# Antibody Fv variants against a Bacillota phosphoesterase

The target was a phosphoesterase from Bacillota: MRIVIVSDNHGNQNILKILYHIYSSLYKDNVKFIHLGDSQATNINDLNNFICVKGNNDTLDLPKFQRLTVLDKRIHFSHGDEGLDEIKKDIDQHHPDIYLYGHTHLVKEQIYNNCLILNPGSITLPRDDWHGSYIILTIDKKVTYKVVRINVETILNQYQCFIK

The starting Fv, numbered sequentially along each chain: VH: EVQLVQSGAEVKKPGSSVKVSCKASGGIFLLYEYSWVRQAPGQGLEWMGVILSLYAFTNYAQKFQGRVTITADESTSTAYMELSSLRSEDTAVYYCARTLIDHYGFDSWGQGTLVTVSS VL: NFMLTQPHSVSESPGKTVTISCTRSSGSPIYQHVQWYQQRPGSAPTTVIYEDDKRPSGVPDRFSGSIDSSSNSASLTISGLKTEDEADYYCQSYDFLPDILVFGGGTKLTVL

Predicted starting complex, target first:
Amino acid sequence: MRIVIVSDNHGNQNILKILYHIYSSLYKDNVKFIHLGDSQATNINDLNNFICVKGNNDTLDLPKFQRLTVLDKRIHFSHGDEGLDEIKKDIDQHHPDIYLYGHTHLVKEQIYNNCLILNPGSITLPRDDWHGSYIILTIDKKVTYKVVRINVETILNQYQCFIK
Amino acid sequence: EVQLVQSGAEVKKPGSSVKVSCKASGGIFLLYEYSWVRQAPGQGLEWMGVILSLYAFTNYAQKFQGRVTITADESTSTAYMELSSLRSEDTAVYYCARTLIDHYGFDSWGQGTLVTVSS
Amino acid sequence: NFMLTQPHSVSESPGKTVTISCTRSSGSPIYQHVQWYQQRPGSAPTTVIYEDDKRPSGVPDRFSGSIDSSSNSASLTISGLKTEDEADYYCQSYDFLPDILVFGGGTKLTVL
């Protein structure tokens, strides 16, 4: 099972549509989509097809925390604006296999108490002086992930010719 | 049947540049990452860099940063690698190889292009 | 920055089994796949194992891959060795922080 994990697009809802079209064309229903907050969407329909949590800059009524089980792996996720200590409390109490967060706009991987903690960075506003990013998480016999980098300005110019 | 067909062997002088092409057939060109890998005589495989045109993404191994340029032309389904300021130690076979955007490992390799740098 | 370490050479008789190791110097391989490539003399590499233990179509089932997380290593096992298996073998893995692809140094398999 593949899971596309994106965060912090800060008003650029077209990039979410682009990701959905690419991966749903490849995998049909065998893919899930998670958004870790700060879409700043004003219309809930822009977040269709994504399992979303609320970021600190979001106005839509979204949950602050969600959980998902894929095969035998338990995944917890939140925006992460309440800090890493709150994430670690949840891990210590509930023992998820994977915890996903955003907010910092920095790609991060960490292991804490047998939990894989991942941050996809910001797809539009990276703070590591590189391209925007998202994560493809694969859950099969083994949990693996791939960080994908994207030049958003170039892709928006190209993809508007195909999506419209 | 996915195929990667590379341009022919080249003989170059030190200080010059070489540009190798890799024409892809099969699959949607934009959804693949195209890597360039070289092999000096008697040596192992060495990754040089990658392009994914869909996201206008390129990345280079630090050893080649500043000398290598990887480009692609979707209209001809062709990836390119250009290596500048050639030295005798750049004599190698240069391979292209590709991976679907969310896959691991190369699902196809080009036949290789011998580049000989001699005075 | 990590390295993949392979033995320089291995040899074994036809019909026997050989195992080629690939050890990662740093990081956790649990979250990144290992691939194996075969290169016969004068030829381009071909993929014999991808995603740790999967075979592409056309690769005989006597080729197998495995991961040992406790030693941070991968193995390619070739059973029922044939003279046509005489080749160089490379392991490969990824690091997406900082987004690099790394090959092992290669192993020359001799079938005596």

All structures and outcomes here are computed predictions, unverified by experiment.

## Light-chain CDR3 and heavy-chain CDR2

Trial 1 put lysine in place of light-chain Phe96, and the predicted binding outlook was negative against the starting design, which stayed the reference. The phenylalanine had rested against target Lys146 and Val147, whereas lysine found no lasting contact. A flexible, positive side chain was probably a poor substitute for a ring beside a valine and another lysine.

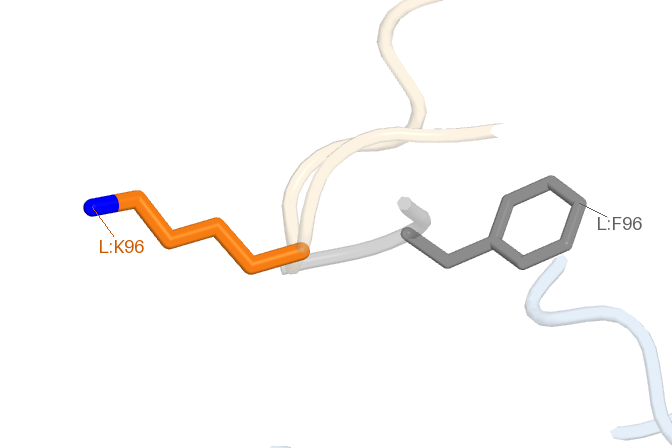
Lysine (orange) in place of light-chain Phe96 (gray), with the old binder overlaid on the new pose and no target residue, otherwise blue, near enough to draw. Dashes in these pictures mark polar contacts in a single prediction; some don't hold up in repeat predictions, and the text doesn't count them.

Trial 2, tyrosine in place of heavy-chain Phe57, gave a far better predicted binder and became the reference. This CDR2 ring kept target Arg149 but exchanged Trp130 for His131. The added hydroxyl may have suited these polar neighbors, although it showed no hydrogen bond. Elsewhere, heavy-chain Leu54 shifted from target Ile22 and Ile155 to Phe162, and light-chain Phe96 gained a backbone hydrogen bond to target Arg149.

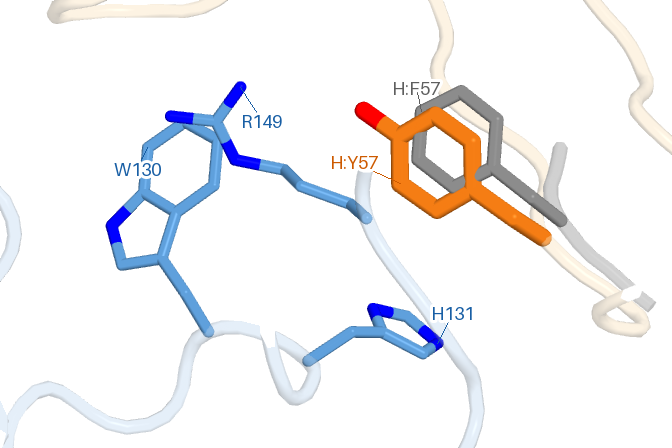
Tyrosine in place of heavy-chain Phe57, with target Trp130, His131 and Arg149.

## The CDR3 loops and light-chain CDR1

Trial 3 combined threonine in place of heavy-chain Tyr104 with leucine in place of light-chain Pro98. The pair was predicted to bind better than the reference and was carried forward. The tyrosine had hydrogen-bonded to the backbone of target Tyr145 and Lys146, while the smaller threonine lay against Lys146. The leucine grazed target Trp130, where proline had made no stable contact.

Nearby, heavy-chain His103 gained a hydrogen bond to target Arg2, and light-chain Tyr94 settled against target Lys146. The CDR3 loops may have fitted better overall, but neither mutation could be credited alone.

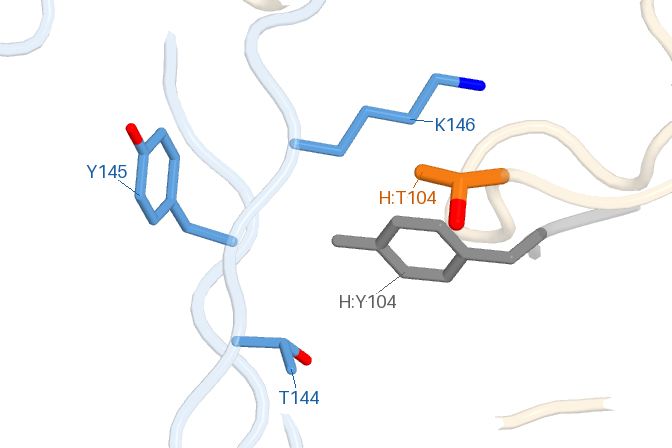
Threonine in place of heavy-chain Tyr104, with target Thr144, Tyr145 and Lys146.

Trial 4 put glycine in place of light-chain Ser28 and isoleucine in place of light-chain Phe96. The computed binding outlook was negative, so neither was kept. Glycine lost the serine's faint contact with target Ile111. Isoleucine retained target Tyr145 and Val147 and made a backbone hydrogen bond to Arg149, but did not reach Val107 or Glu109 as the ring had. Either the smaller footprint or a more flexible CDR1 could have been responsible.

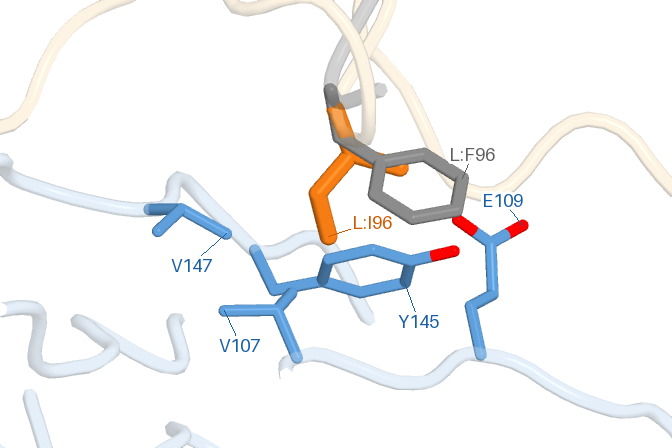
Isoleucine in place of light-chain Phe96, with target Val107, Glu109, Tyr145 and Val147.

Trial 5, glutamine in place of heavy-chain Thr104, brought essentially no change in predicted binding, and threonine stayed. Glutamine traded contact with target Lys146 for a hydrogen bond to the backbone of target Tyr145. Heavy-chain His103 lost its bond to target Arg2 while neighboring CDR3 residues gained packing, so the changes may have offset one another.

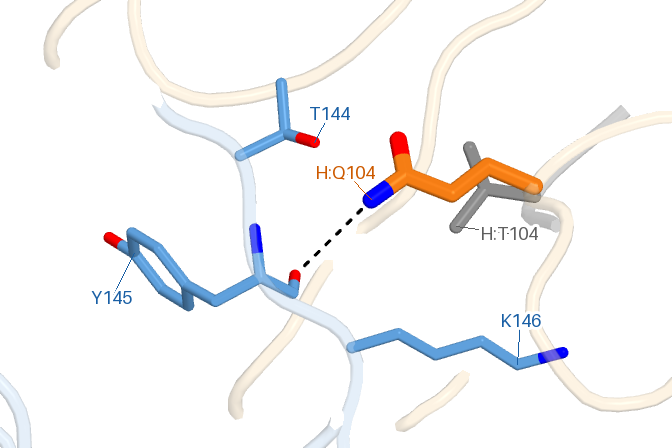
Glutamine in place of heavy-chain Thr104, with target Thr144, Tyr145 and Lys146.

Trial 6, with isoleucine in place of light-chain Pro29, was expected to bind better than the reference and replaced it. The proline's backbone had hydrogen-bonded to target Lys142, which isoleucine only brushed. The contacts did not explain the gain. One possibility is that removing proline's backbone constraint let CDR1 sit more comfortably.

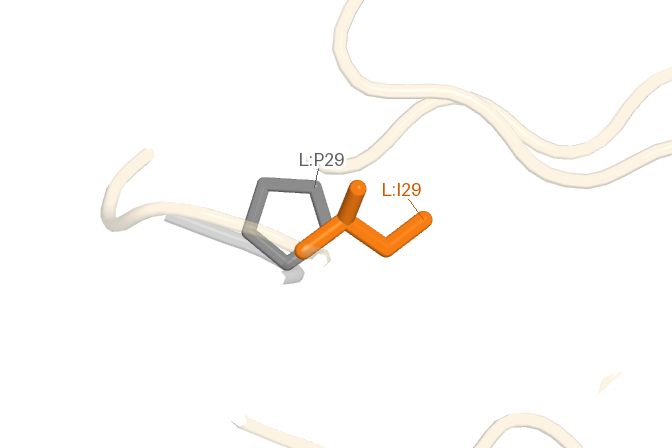
Isoleucine in place of light-chain Pro29, with no target residue near enough to draw.

## Heavy-chain loops near the target's helices

Trial 7 put valine in place of heavy-chain Leu100, with a neutral predicted binding outlook, and the reference stood. The leucine in CDR3 had only skimmed target Tyr27 and Lys146, and the shorter valine kept just the faint Lys146 contact. There was apparently little interaction to lose.

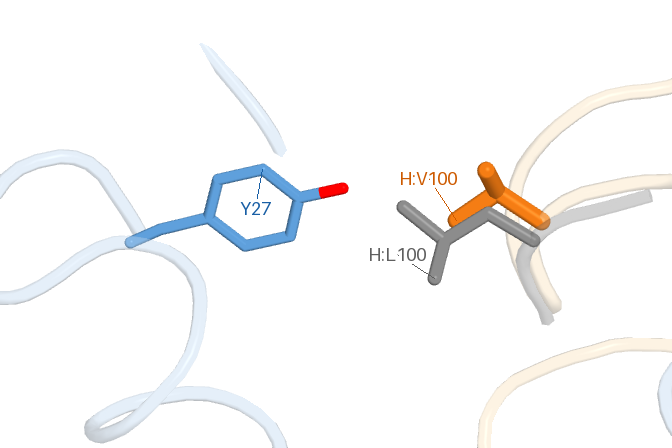
Valine in place of heavy-chain Leu100, with target Tyr27.

Trial 8, isoleucine in place of heavy-chain Leu54, left modelled binding about the same and was not kept. The CDR2 side chain moved from target Phe162 to Ile22, both in helices. Swapping one hydrophobic partner for another was plausibly an even trade.

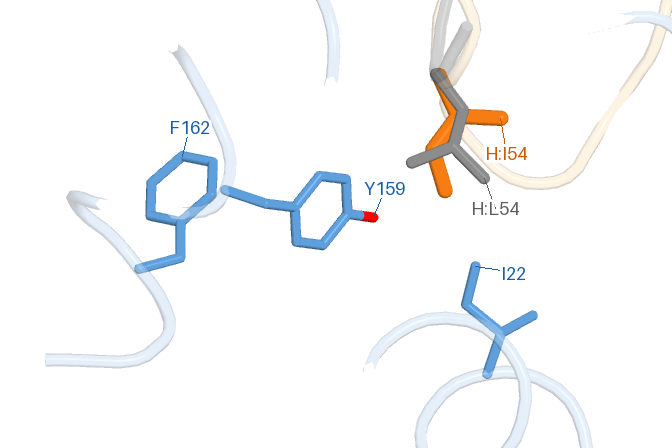
Isoleucine in place of heavy-chain Leu54, with target Ile22, Tyr159 and Phe162.

Trial 9 paired tryptophan in place of heavy-chain Glu33 with tyrosine in place of heavy-chain Ile101. This was predicted to be a far poorer binder than the reference and was dropped. Tryptophan in CDR1 still touched target Lys146 but could not reproduce the glutamate's salt bridge. In CDR3, the isoleucine's backbone hydrogen bond to target Lys146 and its packing with Val148 disappeared. The tyrosine instead met target Tyr23, Leu26 and Tyr27, hydrogen-bonding to the last.

Heavy-chain Tyr55 also lost its packing with target Tyr134 and its backbone bond to Asn151. The bulky rings may have displaced the heavy chain, and a new salt bridge from light-chain Asp99 to target Lys146 apparently did not compensate. The two mutations' effects could not be separated.

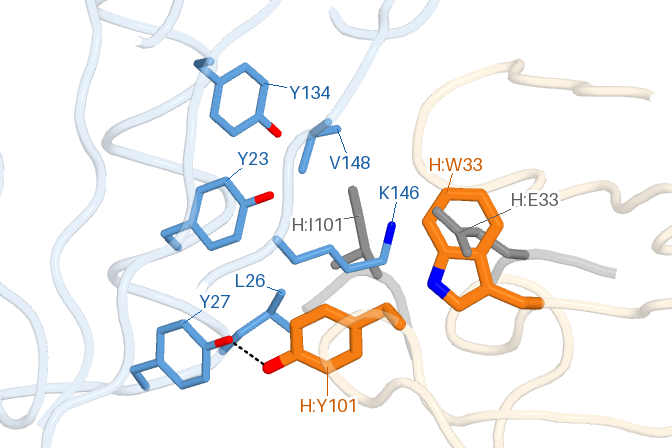
Tyrosine in place of heavy-chain Ile101 and tryptophan in place of heavy-chain Glu33, with target Tyr23, Leu26, Tyr27, Tyr134, Lys146 and Val148.

## Around the target's Trp130 and Lys142 loops

Trial 10 put aspartate in place of light-chain Leu98. The modelled binding outlook was neutral, and leucine stayed. Each made only glancing contact with target Trp130. Tolerance of such different chemistry suggested that this CDR3 side chain was largely exposed to solvent.

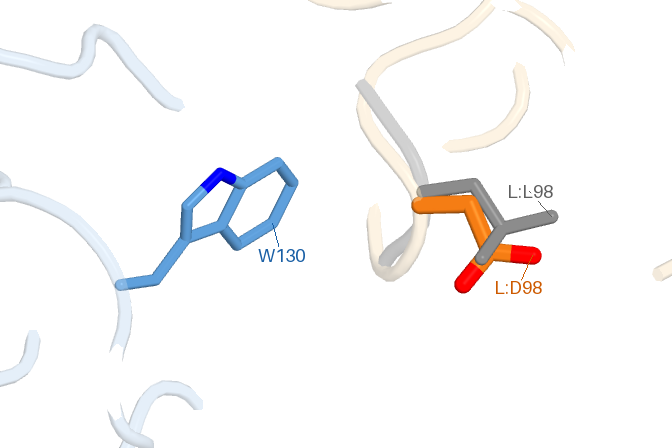
Aspartate in place of light-chain Leu98, with target Trp130.

Trial 11, phenylalanine in place of light-chain Tyr31 plus tyrosine in place of light-chain Asp52, gave a worse predicted binder and was set aside. Phenylalanine in CDR1 kept target Ile111, Leu116 and Tyr145 and added a backbone hydrogen bond with Tyr145, but lost Val143. In CDR2, the aspartate's salt bridge to target Lys142 gave way to a ring lying against Lys142 and Thr144. Losing the charge pair was a plausible cause, though it was not tested alone.

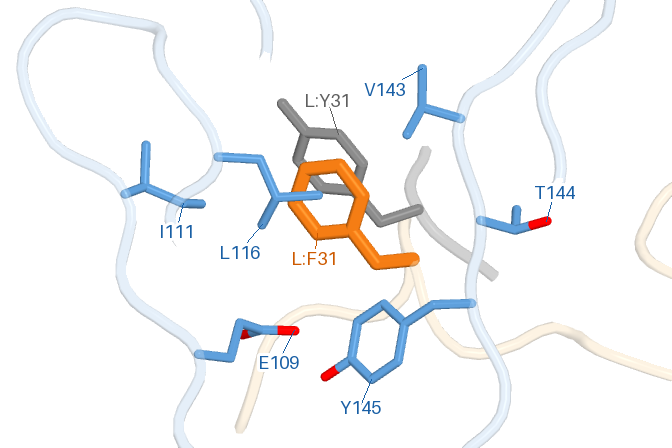
Phenylalanine in place of light-chain Tyr31, with target Glu109, Ile111, Leu116, Val143, Thr144 and Tyr145.

Trial 12, with aspartate in place of heavy-chain Tyr57, was predicted to bind on par with the reference, which was retained. Aspartate lost the contact that tyrosine by then had with target Trp130, but stayed against His131 and Arg149, adding a hydrogen bond to the histidine and a salt bridge to the arginine. A ring therefore seemed dispensable. Unlike the original phenylalanine, both tyrosine and aspartate carried a polar group and engaged target His131.

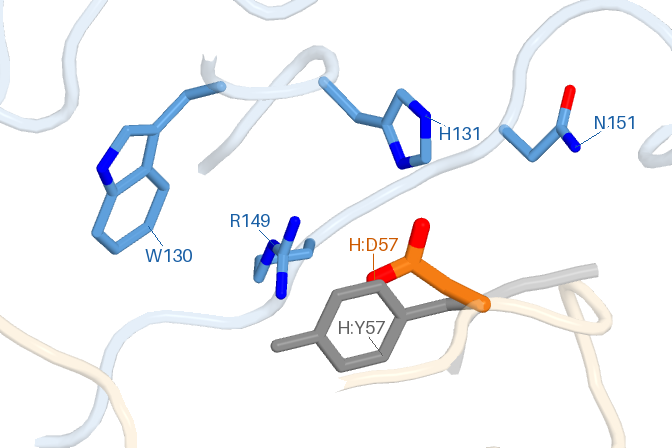
Aspartate in place of heavy-chain Tyr57, with target Trp130, His131, Arg149 and Asn151.

## CDR3 residues along the target's strands

Trial 13 put tryptophan in place of heavy-chain His103. The expected binding outlook was neutral, and histidine stayed. The side-chain hydrogen bond to target Arg2 vanished, while the backbone bond to target Lys146 survived. This position may have contributed mainly through its backbone.

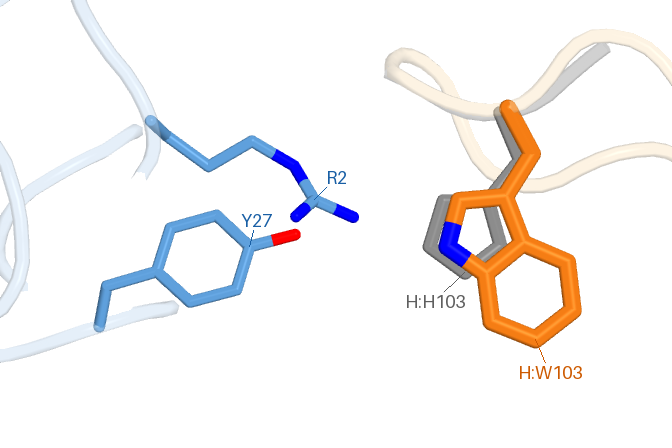
Tryptophan in place of heavy-chain His103, with target Arg2 and Tyr27.

Trial 14, leucine in place of light-chain Phe96, gave a weaker predicted binder and was not kept. The ring had spanned target Val107, Glu109, Ile135, Tyr145, Lys146 and Val147, whereas leucine held only Tyr145 and Val147. Hydrophobicity alone seemed insufficient. A need for a broad, flat side chain would also fit the lysine result and the paired trial containing isoleucine.

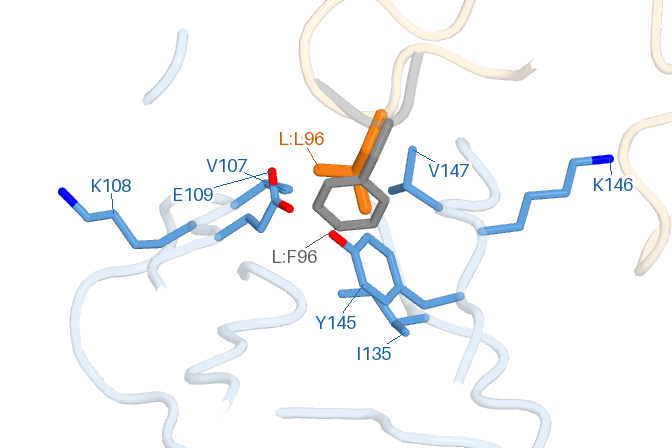
Leucine in place of light-chain Phe96, with target Val107, Lys108, Glu109, Ile135, Tyr145, Lys146 and Val147.

## The whole interface

The best design was the reference set in trial 6: VH: EVQLVQSGAEVKKPGSSVKVSCKASGGIFLLYEYSWVRQAPGQGLEWMGVILSLYAYTNYAQKFQGRVTITADESTSTAYMELSSLRSEDTAVYYCARTLIDHTGFDSWGQGTLVTVSS VL: NFMLTQPHSVSESPGKTVTISCTRSSGSIIYQHVQWYQQRPGSAPTTVIYEDDKRPSGVPDRFSGSIDSSSNSASLTISGLKTEDEADYYCQSYDFLLDILVFGGGTKLTVL

It carried heavy-chain Tyr57 and Thr104 with light-chain Ile29 and Leu98. It ranked far above the start, and its interface was confidently predicted.

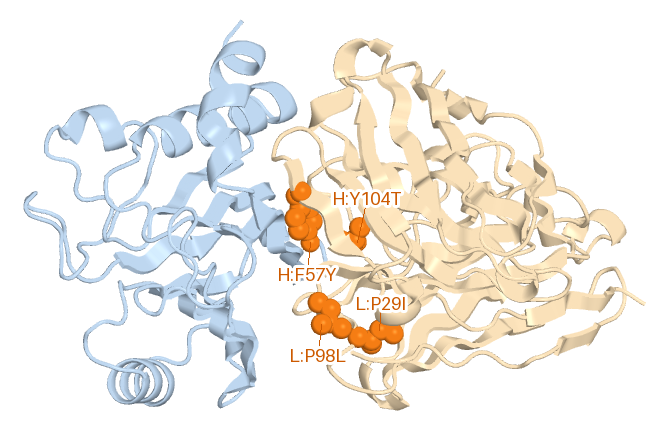
The final complex, with the target pale blue, the binder pale orange and side chains that differ from the start as orange spheres.

The predictions favored a binder that gripped the target strand around Tyr145 to Arg149 with both chains. Light-chain Phe96 and Tyr31 supplied broad aromatic packing, with the clearest evidence for Phe96. Acidic heavy-chain Glu33 and light-chain Asp52 paired with target Lys146 and Lys142, respectively, and the backbones of heavy-chain Ile101 and His103 also held target Lys146. Heavy-chain Tyr55 and Asp102 made extensive contacts but were never varied.

At heavy-chain position 57, the predictions favored tyrosine or aspartate facing target His131 and Arg149. They preferred isoleucine to proline at light-chain 29, and rated threonine and glutamine alike at heavy-chain 104. Heavy-chain Leu54, Leu100 and His103 and light-chain Leu98 tolerated the replacements tried. The predictions argued against lysine or an aliphatic residue at light-chain 96. On the less certain evidence of paired mutations, they also argued against putting bulky aromatics in place of heavy-chain Glu33 and Ile101 or light-chain Asp52.